Designing a minibinder against a Halorubellus universal stress protein

Our target is a universal stress protein from Halorubellus, possibly just one domain of it. The site spans one face of a helix, the strands beside it and the nearby loops.

Here is the target sequence: MTLLVPYDGSALSKTALSRAQTFAEFTDEDLLALVVIPDEPGYAHRHDWLDPADTFDVGVVERKLTQEIRDVAPDAEVRAEFVENTEPTADTTMIVVRTIKEVAAELAVSVVFVGSQNAGKVTRPLASIGGTVADDARYDVHIVRHPDPEFADE

And here is the starting binder, 68 residues long: SNEELFEKLEERVKSFPIKDSPTYKRLIRLFKIYKKKGDYSLEVIRYLASIFLILIEESEQIERRKKQ

Here is the predicted structure of the unmutated complex.
Amino acid sequence: MTLLVPYDGSALSKTALSRAQTFAEFTDEDLLALVVIPDEPGYAHRHDWLDPADTFDVGVVERKLTQEIRDVAPDAEVRAEFVENTEPTADTTMIVVRTIKEVAAELAVSVVFVGSQNAGKVTRPLASIGGTVADDARYDVHIVRHPDPEFADE
Amino acid sequence: SNEELFEKLEERVKSFPIKDSPTYKRLIRLFKIYKKKGDYSLEVIRYLASIFLILIEESEQIERRKKQ
């Protein structure tokens, strides 16, 4: 089975990834860090994936976030999902959440590790959809509430 | 094997430096209960590991307060 960590570069997602690596030591499960990159440059800038002057480039973003993941959790596999916003009225956050759920359903995921503050910004709709995630109760959700001080200066 | 994973986790918990917390004591008690039942299922191991993560987080908060 697989431990799933949605990663967005935040201190809380780095902490969640570090916790999942410790957990994997005792369950002998595969660790997958999931990066969801929407086709929206504004989203990348809001998450500080790009310098303000940089042109949006999905490959550059993927490479940067992959390196950050490997710095925190060397044993993690990294999967990048590039998503188009094909629904003109859809919130990009909702597309990101949907993608996370689709990957979790595709894989035999036992636990999803999320940061509460990142969950609050990206997954407030997830908290609103929290009953939906809980209704897909094939996996547990581990919420990380406090950033490890090692990552908090970012 | 699951029994080896269970024992690895138990050994790590028993070597934890902070032993007077309610979380530590609960975790030690749960190891005894599941060992007596012979229940080494991966679900039990995940449950015990999740409590150990709570113990680690509590320890880090205590260290932050003590460190000024």

In the middle of the site are the target's Phe23 and Phe26, with His142 nearby and charged residues around them: Arg19, Glu25, Asp28, Glu29 and Asp148. The binder meets this surface with its first and third helices. Every structure and every effect on binding here is computed, and none is measured. Each design is made from the best design so far and compared with it.

We begin with K8E, in the binder's first helix, and predicted binding is weaker. Lys8 forms a salt bridge with the target's Glu25, hydrogen-bonds to its backbone and leans against Phe26. With glutamate, the model cannot place the binder reliably. A negative charge facing Glu25 is a plausible cause, and we keep lysine.

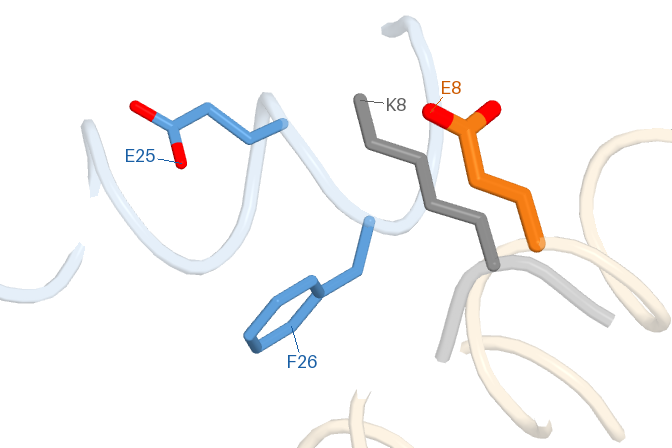
K8E beside the target's Glu25 and Phe26, with the old side chain in gray, the new one in orange and target residues in blue. Dashes in these pictures mark polar contacts in a single prediction; the discussion ignores those that don't recur across predictions.

F52Q, in the third helix, is expected to hurt. The binder's Phe52 rests against the target's Phe26, while the glutamine design has no dependable pose. A polar amide is probably a poorer partner for that aromatic ring, so Phe52 stays.

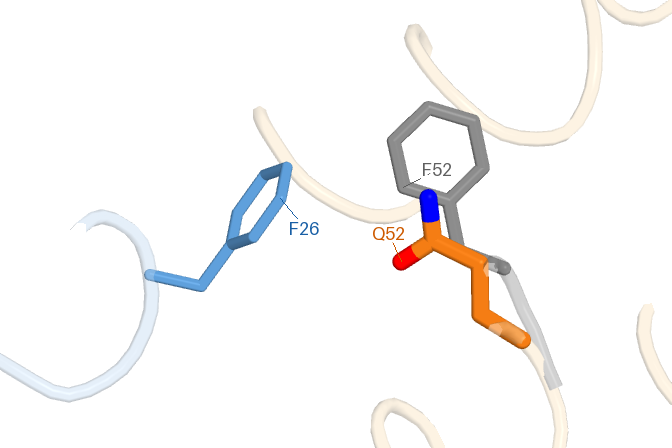
F52Q next to the target's Phe26.

Farther along that helix comes E60Q, and predicted binding is stronger. Glu60 has a salt bridge to the target's Arg19, but also lies near the negative Asp148. Glutamine hydrogen-bonds to both and packs against the target's Asp148 and Pro149, although the binder's Lys8 loses its backbone hydrogen bond. A neutral amide seems to suit a spot between opposite charges. We carry E60Q forward.

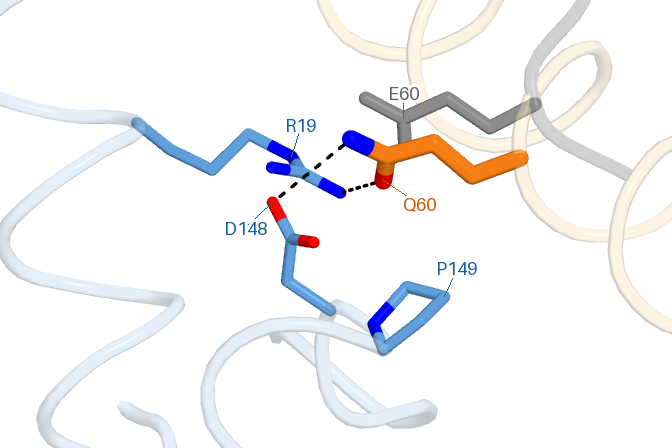
E60Q among the target's Arg19, Asp148 and Pro149.

With L53R, the design is much less likely to bind, by the model. Leu53 sits mid-interface on the third helix, touching the target's Arg19, Thr22, Phe23 and His142. No reliable arrangement emerges for arginine, which presumably puts too long a side chain, and a positive charge, into a snug space beside Arg19. We keep leucine.

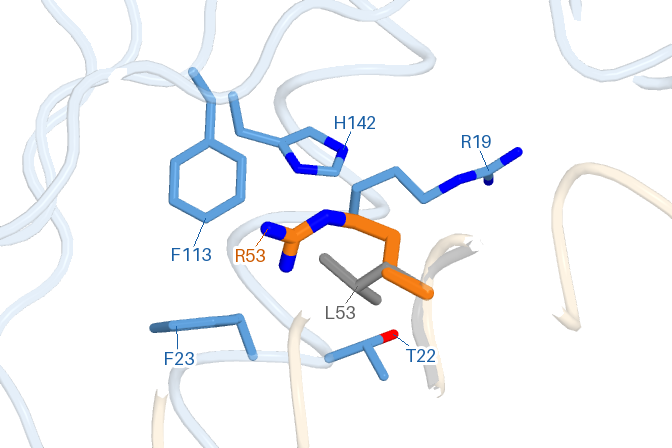
L53R laid onto the earlier design's pose, with the target's Arg19, Thr22, Phe23, Phe113 and His142.

Back in the first helix, R12E makes predicted binding much weaker. Arg12 pairs with the target's Glu25 and lies against Phe26. After the replacement, the binder's position is uncertain. Reversing the charge likely turns attraction into repulsion, and the design is set aside.

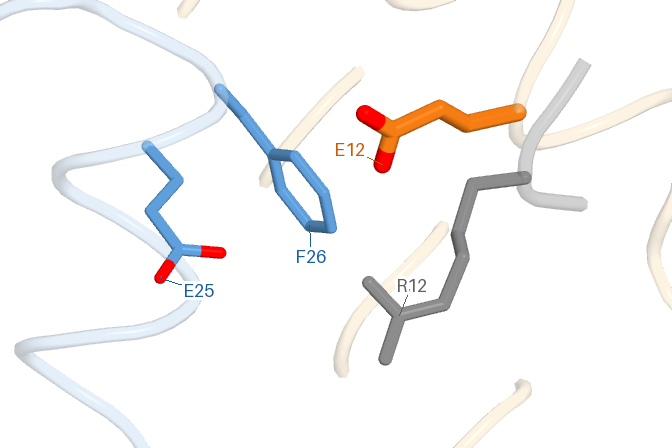
R12E near the target's Glu25 and Phe26.

N2R leaves predicted binding about the same. At this end of the first helix, neither asparagine nor arginine keeps a contact with the target. The binder's Leu5 loses touch with the target's Thr27 at no evident cost. The best design so far keeps Asn2.

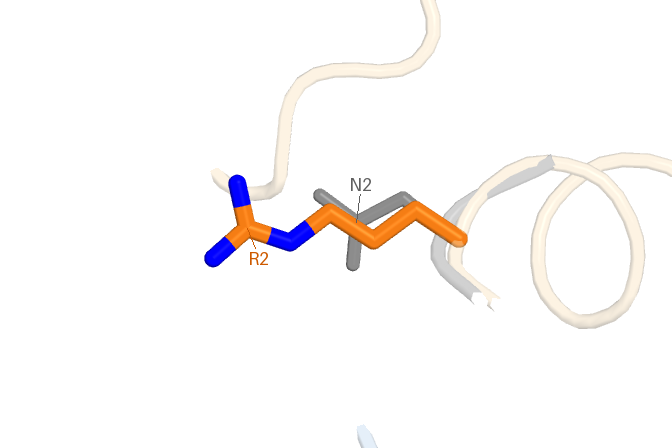
N2R, with no target residue close enough to draw.

Next is L9I, which is expected to hurt. Leu9, on the first helix, packs against the target's Phe26, and with isoleucine the model settles on no clear pose. Both side chains are hydrophobic and equal in size, but isoleucine branches closer to the backbone, so shape may matter here. Leucine stays.

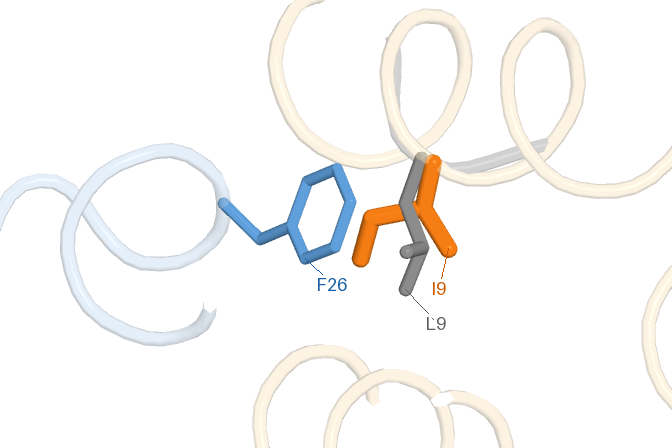
L9I beside the target's Phe26.

Now two replacements come together, L5E+E57S, and predicted binding is much weaker. Leu5, in the first helix, touches the target's Phe26, Thr27 and Asp28. Glu57, in the third, only grazes the target's Arg19, Arg145 and His146. The new design cannot be placed with confidence. An acid beside Asp28 is a reasonable suspect, but we cannot separate the two replacements, and neither is kept.

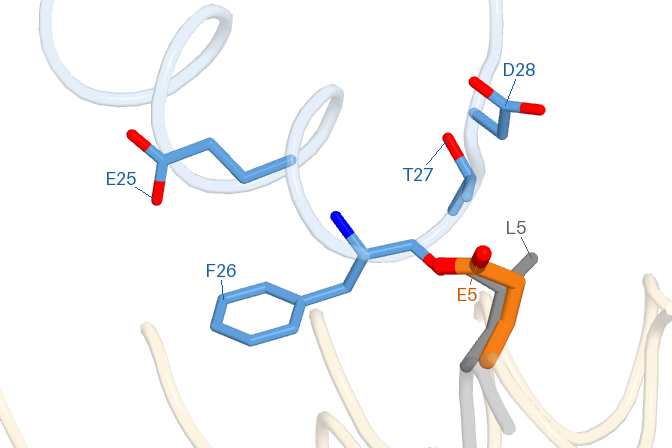
L5E with the target's Glu25, Phe26, Thr27 and Asp28.

R46Y is expected to hurt a great deal. From the third helix, Arg46 lies against the target's Phe23 and Ser110 and makes a salt bridge with Glu29. Tyrosine yields no trustworthy pose. Its rigid, neutral ring probably cannot match arginine's combination of reach and charge, so we retain Arg46.

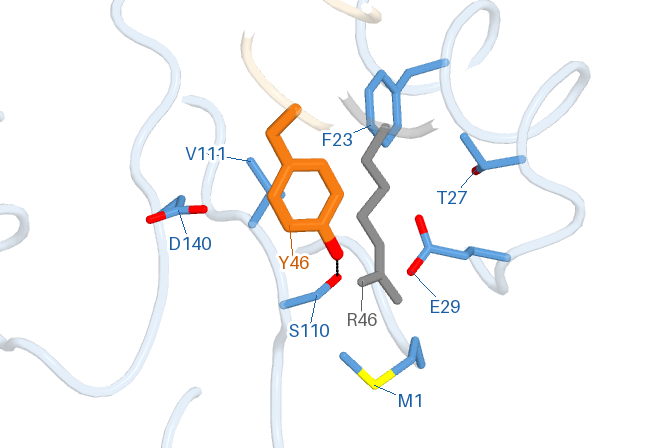
R46Y with target residues including Phe23, Glu29 and Ser110.

With L5N+E43D, the design is much more likely to bind, by the model. Asn5 keeps leucine's contact with the target's Phe26, gives up Thr27, and hydrogen-bonds to Asp28 where leucine only packed. Position 43, in the third helix, has no lasting target contact before or after. Elsewhere, the binder's Ile45 comes to rest on the target's Phe26, and its Arg46 leaves the target's Ser110. A neutral hydrogen-bond donor beside Asp28 is an appealing explanation, but the credit belongs to the pair. Both join E60Q in the best design so far.

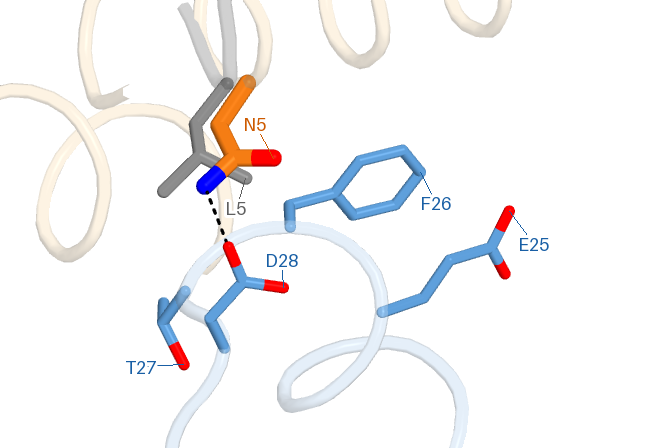
L5N with the target's Glu25, Phe26, Thr27 and Asp28.

R12S gives much weaker predicted binding. Serine still touches the target's Phe26, but the salt bridge to Glu25 is gone. Since serine adds no negative charge, this suggests that losing arginine is costly in itself, quite apart from any repulsion in R12E. Arg12 stays.

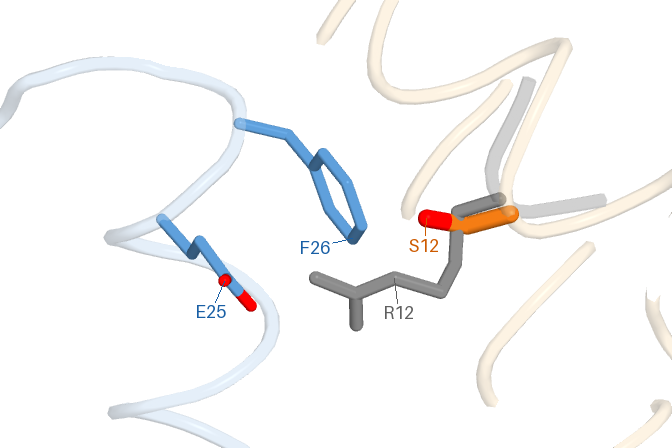
R12S near the target's Glu25 and Phe26.

S50E, in the third helix, is expected to hurt badly. Ser50 just brushes the target's Phe23, whereas glutamate makes a hydrogen bond to the target's His142. That gain does not explain the outcome, though a larger, charged group may be costly so near the hydrophobic center. We keep serine.

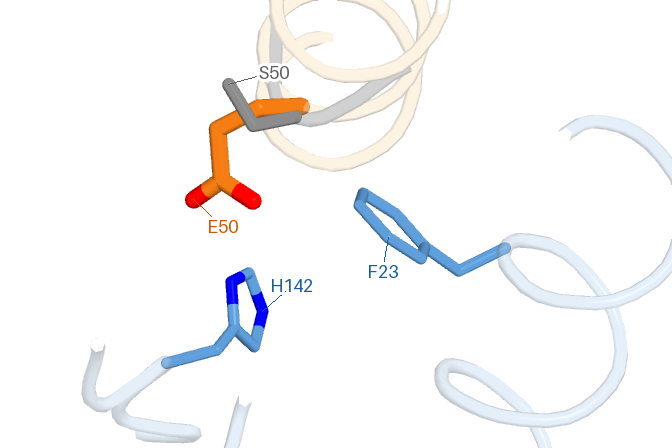
S50E with the target's Phe23 and His142.

For K8A, predicted binding is essentially unchanged. Alanine touches the target's Phe26 but loses all of lysine's contacts with Glu25, and the binder's Phe52 also comes away from Phe26. So this salt bridge looks dispensable, and the trouble with K8E was more likely the added negative charge. The best design so far retains Lys8.

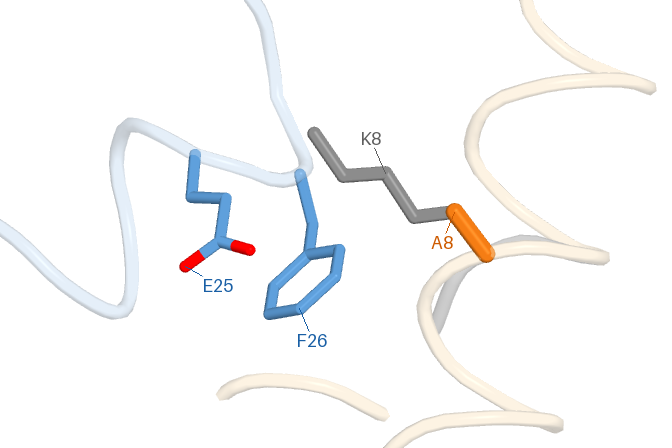
K8A beside the target's Glu25 and Phe26.

I54D makes predicted binding stronger. Ile54, in the third helix, has no consistent target contact, and aspartate only skims the target's His142. The larger changes are around it: the binder's Arg46 regains the target's Ser110, its Ser50 hydrogen-bonds to His142, and its Glu57 hydrogen-bonds to the backbone of the target's Arg145. In exchange, Glu57 loses a salt bridge to the target's Arg19, and the binder's Lys8 and Gln60 stop packing against the target's Glu25 and Asp148, respectively. The benefit may be indirect, through how the helix sits against the strands. We carry I54D forward.

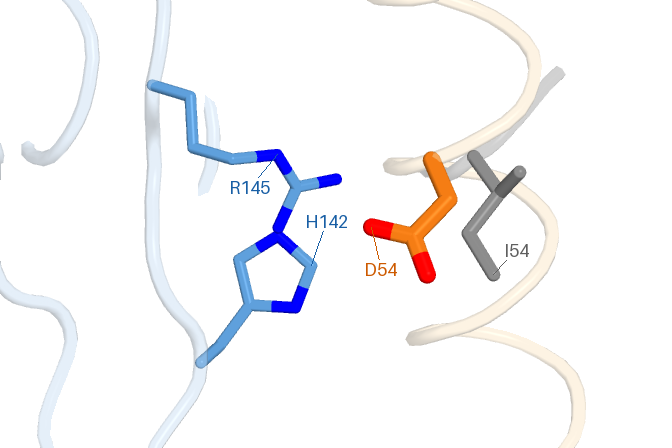
I54D near the target's His142 and Arg145.

With L42Y, predicted binding is much weaker. Leu42, early in the third helix, touches the target's Thr27. Tyrosine also reaches the target's Met1 and Glu29, hydrogen-bonding to the latter, and the binder's Lys8 packs against Glu25 again. But the binder's Arg46 switches its salt bridge from Glu29 to the target's Asp140 and leaves Ser110, while its Ser50 loses the bond to the target's His142. The larger ring appears to gain contacts at its neighbors' expense, so leucine stays.

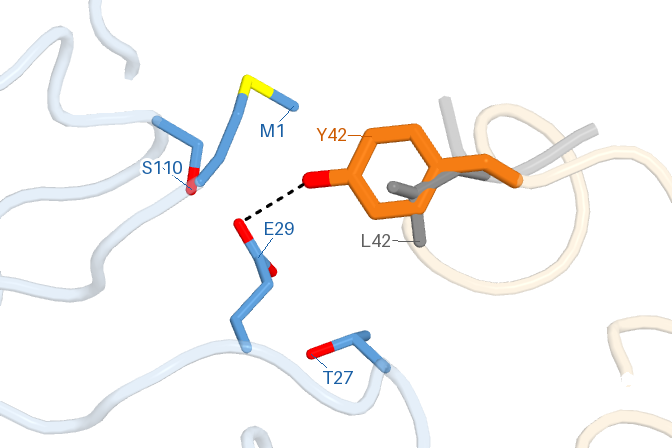
L42Y among the target's Met1, Thr27, Glu29 and Ser110.

D20E is expected to make little difference. It exchanges one acid for another in a binder loop, where neither holds a contact with the target. We leave Asp20 in place.

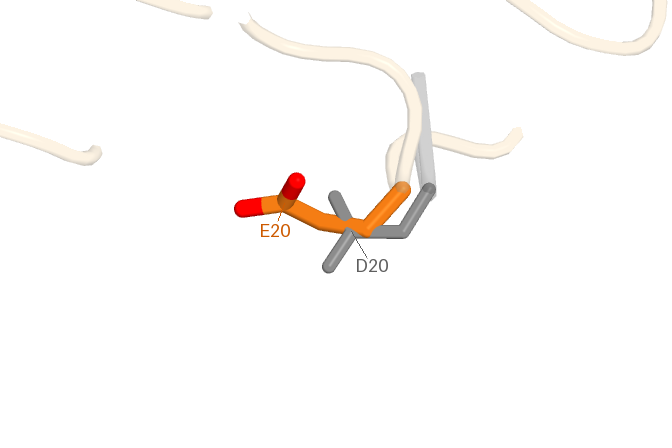
D20E, with no target residue near enough to show.

R12E+Q60N is much less likely to bind, by the model. Glu12 touches the target's Phe26 but lacks the salt bridge to Glu25. Asn60 keeps the hydrogen bond to the target's Asp148 and touches Pro149, but no longer bonds to Arg19. The binder's Glu57 pairs with Arg19 and stops packing against the target's Arg145, and its Arg46 and Ser50 lose the target's Ser110 and His142, respectively. R12E alone was very damaging earlier and could account for this, which leaves the effect of Q60N unknown. Neither is kept.

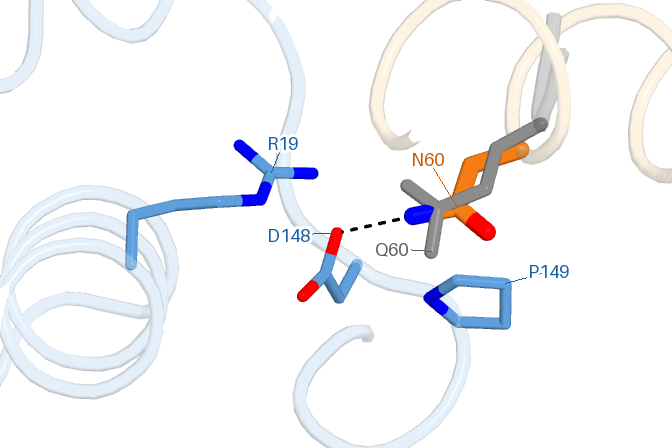
Q60N among the target's Arg19, Asp148 and Pro149.

L53Y is expected to hurt severely. Where leucine nestles among the target's Arg19, Thr22, Phe23 and His142, tyrosine leaves the model without a convincing pose. Together with L53R, this suggests a space that takes poorly to larger, more polar side chains. Leu53 stays.

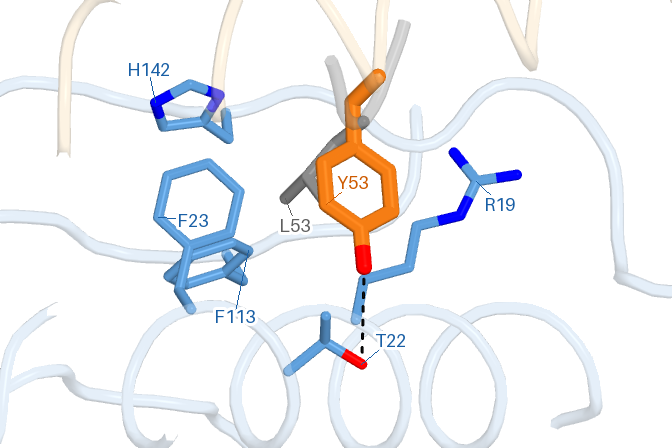
L53Y laid onto the earlier design's pose, with the target's Arg19, Thr22, Phe23, Phe113 and His142.

The best design overall is therefore L5N+E43D+I54D+E60Q. Its predicted binding is much stronger than the starting binder's, and the model is confident of its interface.

Here is its sequence: SNEENFEKLEERVKSFPIKDSPTYKRLIRLFKIYKKKGDYSLDVIRYLASIFLDLIEESQQIERRKKQ

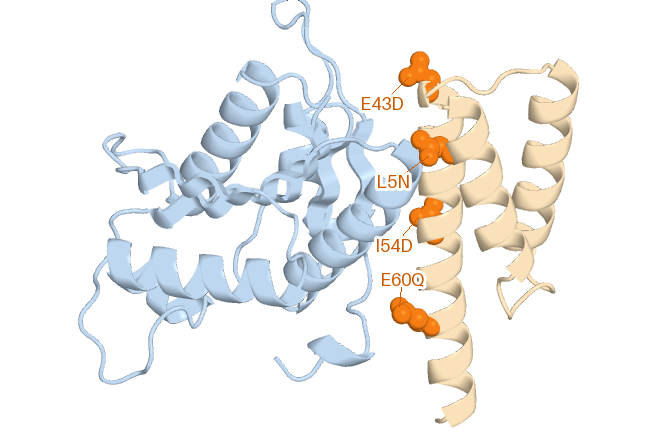
The whole final complex, with the target in pale blue, the binder in pale orange and the side chains that differ from the start as orange spheres.

So what does this target want from a binder? At the center, the predictions favor hydrophobic side chains of a particular shape: Leu53 against the target's Phe23 and His142, Leu9 and Phe52 against its Phe26, and Leu42 against its Thr27. Around them, they favor arginines at binder positions 12 and 46, paired with the target's Glu25 and Glu29, and a neutral glutamine at 60 between its Arg19 and Asp148. They also favor a small serine at 50 and aspartate at 54 near the target's His142, and asparagine at 5 beside its Asp28, though that was tested only alongside Asp43.

The predictions argue against acids facing the target's Glu25, glutamate at binder position 50, and bulkier, more polar side chains at 42 and 53. A new hydrogen bond is not enough to recommend a replacement: the favored designs add polar contacts while keeping the hydrophobic center and both arginine salt bridges in place.